Designing a small binder against a plant lipid-transfer protein

A phenylalanine beside a glycine, at the end of a helix, marked the site chosen on this non-specific lipid-transfer protein. A 94-residue minibinder was modelled with its β-sheet across that helix and the neighbouring loops. All structures and binding effects described here were computed and are presumably reasonable estimates, but none was measured.

Target sequence: MAREKSVMCMVMVLGVASIIRGTGAAEECSTVTALVAACSSFVNYGTPDPTPGAPCCVAMTTLSNIASSTEMRQAVCRCVMDLITTYNPNATAIATLPGFCGVSLGFTIDPNTDCE

Starting binder: MKEIIKFLKKYSPKKVYRIFKKDSKKEIYEILKEMKKMGGTYRFYKKGDVSSLYFKYIDKNGDEYSLLFFYDKKNDIFEFYFRYKGYPYYKIKQ

In silico complex, binder last:
Amino acid sequence: MAREKSVMCMVMVLGVASIIRGTGAAEECSTVTALVAACSSFVNYGTPDPTPGAPCCVAMTTLSNIASSTEMRQAVCRCVMDLITTYNPNATAIATLPGFCGVSLGFTIDPNTDCE
Amino acid sequence: MKEIIKFLKKYSPKKVYRIFKKDSKKEIYEILKEMKKMGGTYRFYKKGDVSSLYFKYIDKNGDEYSLLFFYDKKNDIFEFYFRYKGYPYYKIKQ
């Protein structure tokens, strides 16, 4: 089971060179997107305000843990900025999530954030 | 409206930043007492190097004000967000 999953991941990377750029990028950010999507009610409608322990904040805690190293923080940052660019939202809604959930991603979320 | 302005004159973002940076439990408690006195909904959350203070106040006219103060001591990131009546939050630069 574990070896099959490792082989499948390697095959996906090797067998899809042109897709790796697209699919790899989509899969790389798909976890970040899914975690932020747990907060979609607040992000889309501005309500309800998230609270620690709710599913949105469990997801934000997971995202904070993913962003634990410099490399992973930068990757998470790029994915979050891509979300903001893609939806063209008021980025402030997403930016307040760390504060509402009592976690830190290690970077400021705003349109001018430099992830590098 | 007047009550939230008075609160922010007493506990400006710059003052709250200093209080969080010092990790002054006494001064944090005084902020919470003021929020309770005003009759709003408030929440202070502290875990490790992260401090988060939320305040929602509904004035006599039914207008809702929301404040969110956030501090990450590890990275020295302080943010203050303000919301009026359900408009999007505004980030107030330090």

Each round altered the parent, the best design so far, and was compared with it. Swapped residues belong to the binder and the partners they touch to the target.

Round 1 made the swap S66N, at a strand serine that only grazed the target's Asp49. In this variant, predicted recognition of the target was about equal to the parent's, and the parent was kept. Asparagine remained just as peripheral, suggesting that either small polar residue would serve.

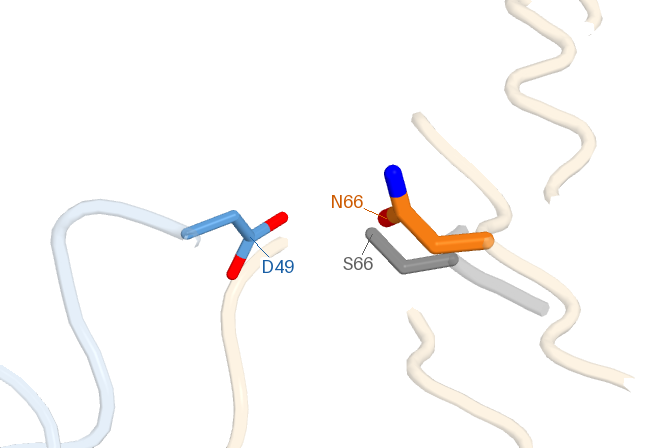
S66N near the target's Asp49, with the old side chain gray, the new one orange and target residues blue. These views use one predicted model apiece and draw its polar contacts as dashes; only those that persist from model to model count as bonds in the text.

Round 2 combined L68F, N75D, E79K and K91E. Leu68 had rested on the target's Thr96, Gly99 and Phe100, Asn75 and Glu79 had made only glancing contacts, and Lys91 had formed a salt bridge with Asp110. With these swaps, predicted binding weakened. The pose shifted, and Lys79 took over the bridge to Asp110 while Asp75 lay near the like-charged Asp114. Repulsion may have contributed, but no swap could be blamed individually.

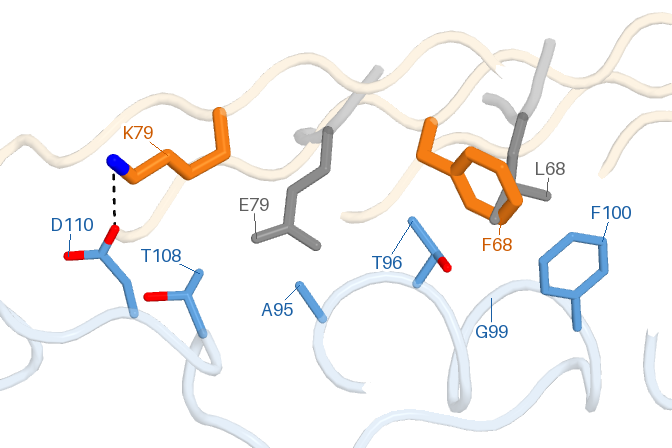
L68F and E79K with the target's Ala95, Thr96, Gly99, Phe100, Thr108 and Asp110.

Round 3 introduced V50R, L68I, E79D and R83I. Val50 had packed against the target's Gly102 and Val103, while Arg83 had bonded to the Gly46 backbone and paired with Asp49. The swaps greatly destabilized the modelled complex. No reliable pose emerged, so burying one charge and losing another's salt bridge were only possible causes.

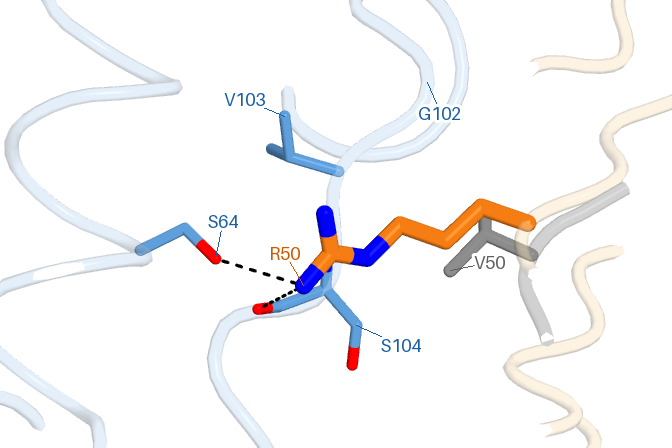
V50R with the target's Ser64, Gly102, Val103 and Ser104.

Round 4 revisited Val50 and Arg83 with V50M, S66K, I77K and R83H, also replacing an isoleucine that lay on the target's Phe107. The variant, as modelled, seemed a much weaker binder. Again its placement was uncertain, although lysine would be a poor substitute in a hydrophobic contact, and histidine is shorter than arginine and mostly uncharged.

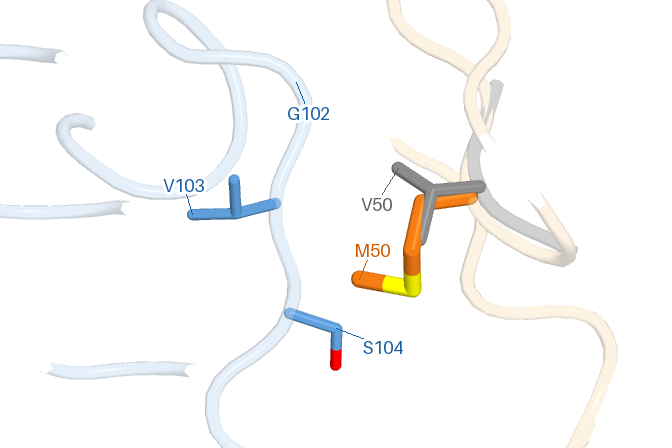
V50M, laid onto the parent's pose, with the target's Gly102, Val103 and Ser104.

Round 5 tested E79K alone, where glutamate had brushed the target's Ala95 and Thr108. Predicted binding after the swap was weaker. With no dependable pose, the contacts offered no explanation, and the salt bridge seen in round 2 could not be confirmed.

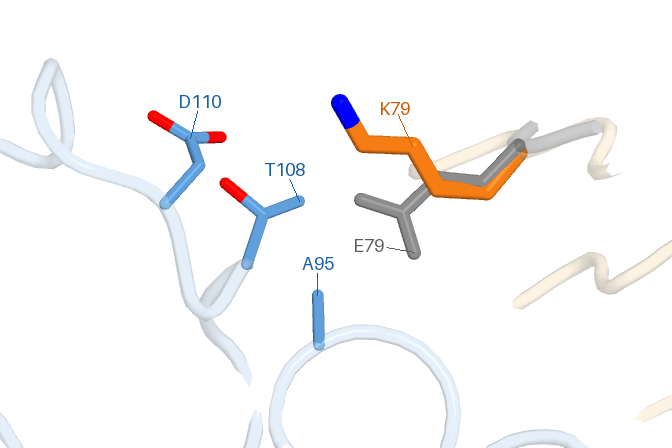
E79K with the target's Ala95, Thr108 and Asp110.

Round 6 made N75F in a binder loop, where asparagine had scarcely reached the target's Ser104 and Gly106. Predicted recognition improved, and this variant became the parent. The ring packed against Arg73 and Gly106, probably supplying a broad surface that the small amide lacked. The gain came although the binder's Tyr89 lost its hydrogen bond to the target's Asp49.

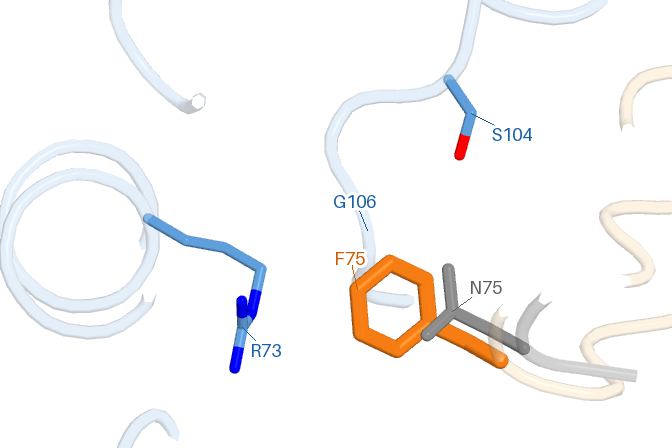
N75F with the target's Arg73, Ser104 and Gly106.

Round 7 brought together F70Y, I77L, E79D and R83W. Phe70 had covered the target's Gly99 and Ser104, Ile77 its Gly106 and Phe107, and Glu79 its Thr108, while Arg83 still held Asp49. With these swaps, computed binding declined. Tyr70 bonded to the Val103 backbone and Trp83 packed on Thr92 and Thr96, but these contacts perhaps failed to repay the lost salt bridge and reduced packing on Gly99 and Phe100.

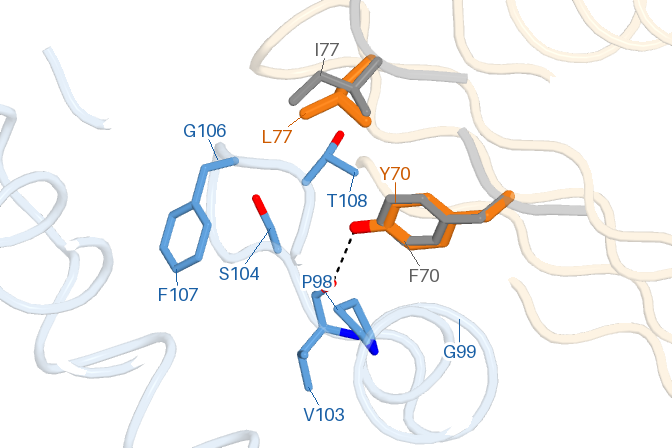
F70Y and I77L with the target's Pro98, Gly99, Val103, Ser104, Gly106, Phe107 and Thr108.

Round 8 made Y54R, replacing a tyrosine that hydrogen-bonded to the target's Asp49 and packed on Phe100. The swap was predicted to destabilize the complex. Arginine still touched Phe100 but bonded to the Pro50 backbone instead of Asp49. Tyrosine presumably fitted better by offering a ring and a well-placed hydroxyl together.

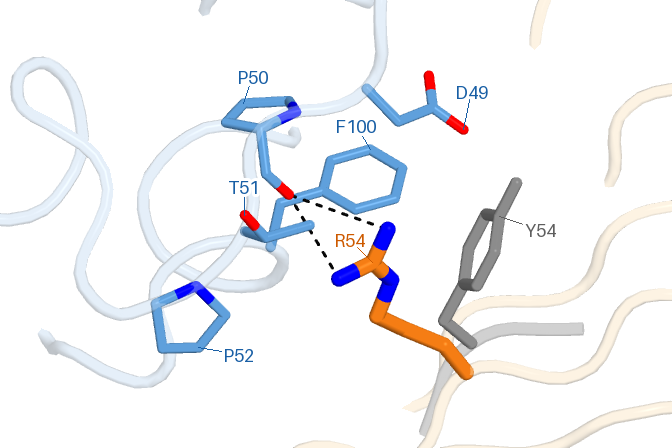
Y54R with the target's Asp49, Pro50, Thr51, Pro52 and Phe100.

Round 9 made F75Q, exchanging the ring that lay on the target's Arg73 and Gly106. The modelled variant appeared to be a weaker binder. Glutamine retained Gly106 but lost Arg73, supporting the inference that packing against this arginine gave phenylalanine its advantage over both amides.

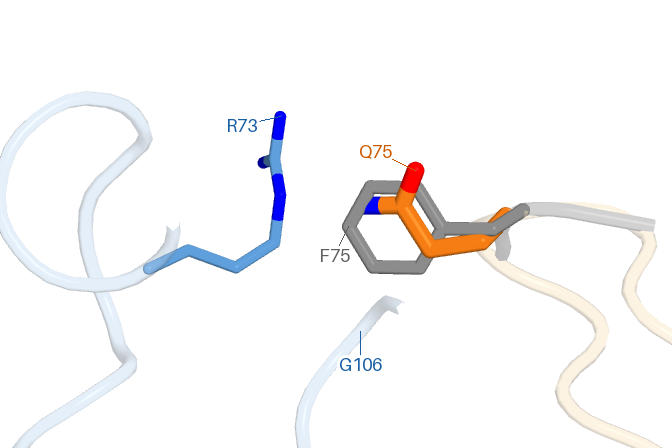
F75Q with the target's Arg73 and Gly106.

Round 10 isolated L68F, at the leucine over the target's Thr96, Gly99 and Phe100. Binding afterwards was predicted to be far weaker. Phenylalanine touched the same residues, but the binder's Val50 lost contact with the target's Val103. The larger ring may have wedged the surfaces apart.

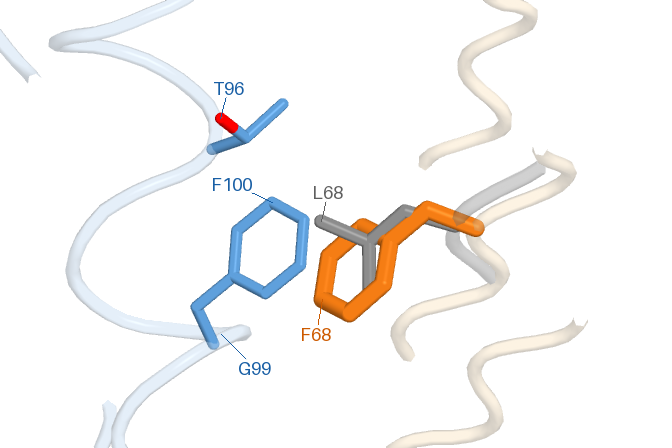
L68F with the target's Thr96, Gly99 and Phe100.

Round 11 shortened the same leucine with L68V. In this variant, predicted recognition was poorer than in the parent. Valine no longer reached the target's Thr96, although the binder's Tyr81 gained a bond to the target's Ala95 backbone. Together with round 10, this suggested a space closely matched to leucine's size and shape.

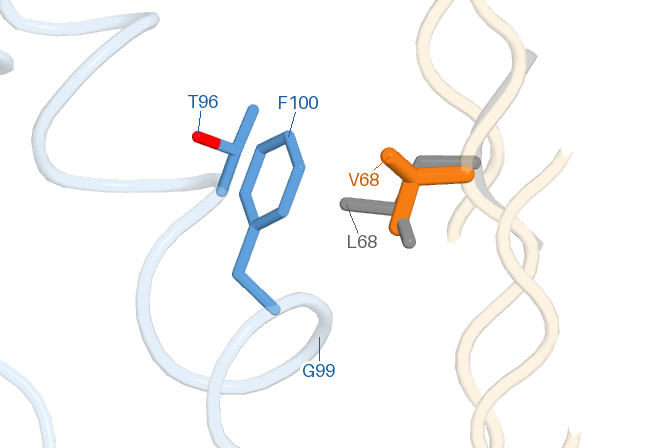
L68V with the target's Thr96, Gly99 and Phe100.

Round 12 combined L68I, F70I, E79D and Y87F. Besides the helix-facing positions, it altered Tyr87, which had bonded to the target's Val43 backbone and packed on Gly46 and Ala93. With these swaps, modelled binding weakened sharply. Ile68 kept leucine's partners and Asp79 bonded to Thr108, but Ile70 lost Ser104 and Phe87 made no lasting contact. The missing hydroxyl was one plausible cause among several.

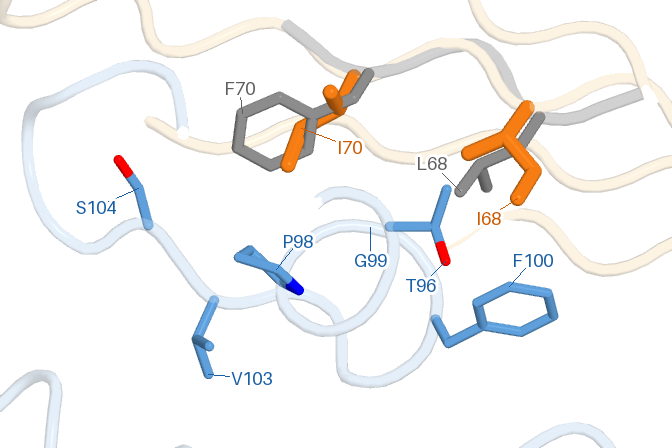
F70I and L68I with the target's Thr96, Pro98, Gly99, Phe100, Val103 and Ser104.

Round 13 made L68F, R83K, Y87S and Y89F, changing three positions already described and a tyrosine that packed on the target's Phe42, Thr96 and Phe100. The set strongly destabilized the predicted complex. Lys83 formed no salt bridge, Ser87 disengaged, and Phe89 lay on Thr92 and Phe100. Since L68F alone had been very costly, the other swaps could not be judged.

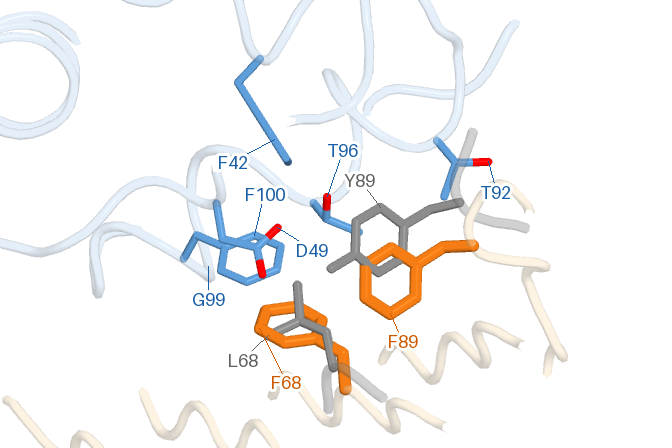
Y89F and L68F with the target's Phe42, Asp49, Thr92, Thr96, Gly99 and Phe100.

Round 14 introduced D72S, F75L, I77L and Y87Q. Asp72 had hydrogen-bonded to the target's Ser104, close to where Phe75 and Ile77 covered Gly106. As modelled, the variant seemed to bind less well. Ser72 lost that bond, Leu75 missed Arg73, Leu77 left Phe107, and Gln87 had no steady partner, so the cost was probably shared.

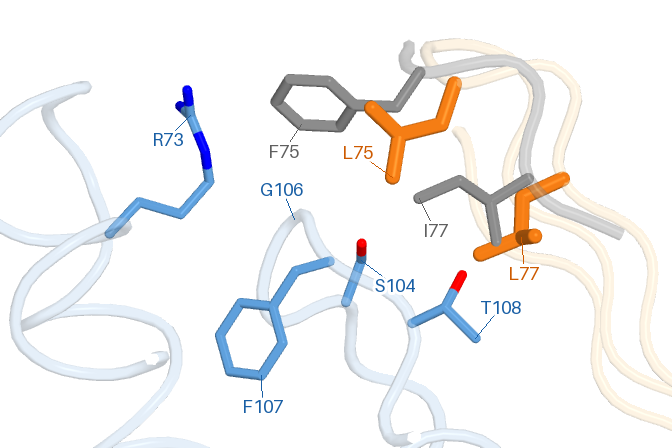
F75L and I77L with the target's Arg73, Ser104, Gly106, Phe107 and Thr108.

Round 15 made V16I, at a binder helix position with no persistent target contact. Predicted binding after the swap was stronger, and it was carried forward. Isoleucine also stayed clear of the target, while the binder's Tyr89 regained its bond to the target's Asp49. Altered packing within the binder was conceivable, but no direct contact explained the gain.

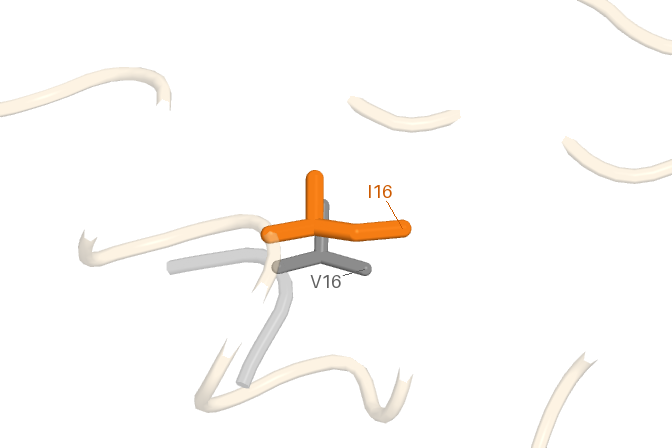
V16I, with no target residue close enough to be drawn.

Round 16 combined Y45R, S66N, E79Q and I92S. Tyr45 had packed on the target's Pro52 and Gly102, Glu79 had skimmed Ala95 and Thr108, and Ser66 and Ile92 had lacked steady partners. Predicted recognition improved over the parent, and all four swaps were kept. Arg45 bonded to the Cys101 backbone, and Gln79 bonded to the Ala95 backbone and packed on Thr96, while Asn66 and Ser92 remained marginal. The new backbone bonds plausibly helped, though neither was tested alone.

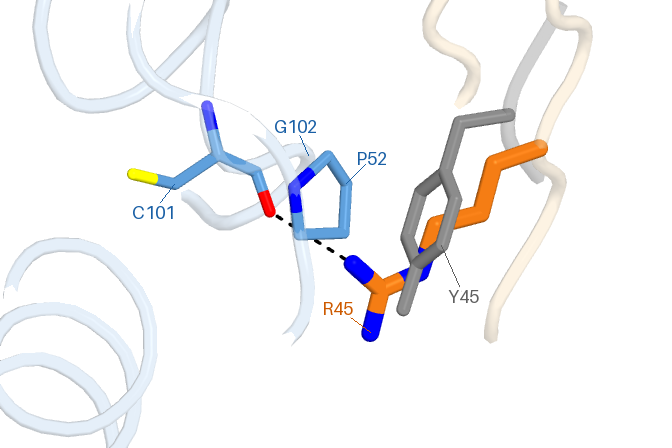
Y45R with the target's Pro52, Cys101 and Gly102.

This variant was the best overall, carrying V16I, Y45R, S66N, N75F, E79Q and I92S. It had a confidently modelled interface and was predicted to bind far better than the starting design.

Final binder: MKEIIKFLKKYSPKKIYRIFKKDSKKEIYEILKEMKKMGGTYRFRKKGDVSSLYFKYIDKNGDEYNLLFFYDKKFDIFQFYFRYKGYPYYKSKQ

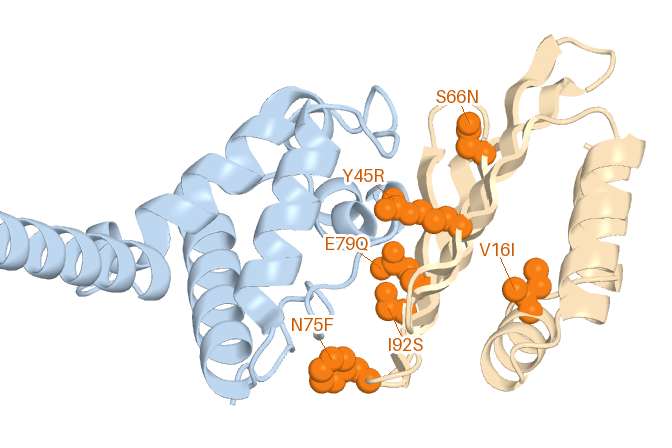
The final complex, with the target pale blue, the binder pale orange and side chains that differ from the start as orange spheres.

For this target, the predictions favored a closely fitted hydrophobic centre: binder Leu68, Phe70 and Tyr81 over the target's Thr96-to-Phe100 helix, flanked by binder Val50 on Val103 and Ile77 on Phe107. They also favored an aromatic ring at binder position 75 against the target's Arg73, and tyrosine at 54 spanning its Asp49 and Phe100. Less certainly, because these were changed only in groups, they favored binder Arg83 paired with Asp49, Asp72 bonded to Ser104, and Arg45 and Gln79 donating hydrogen bonds to the target backbone. They disfavored a larger or smaller side chain at binder position 68, arginine at 54, an amide at 75 and lysine at 79.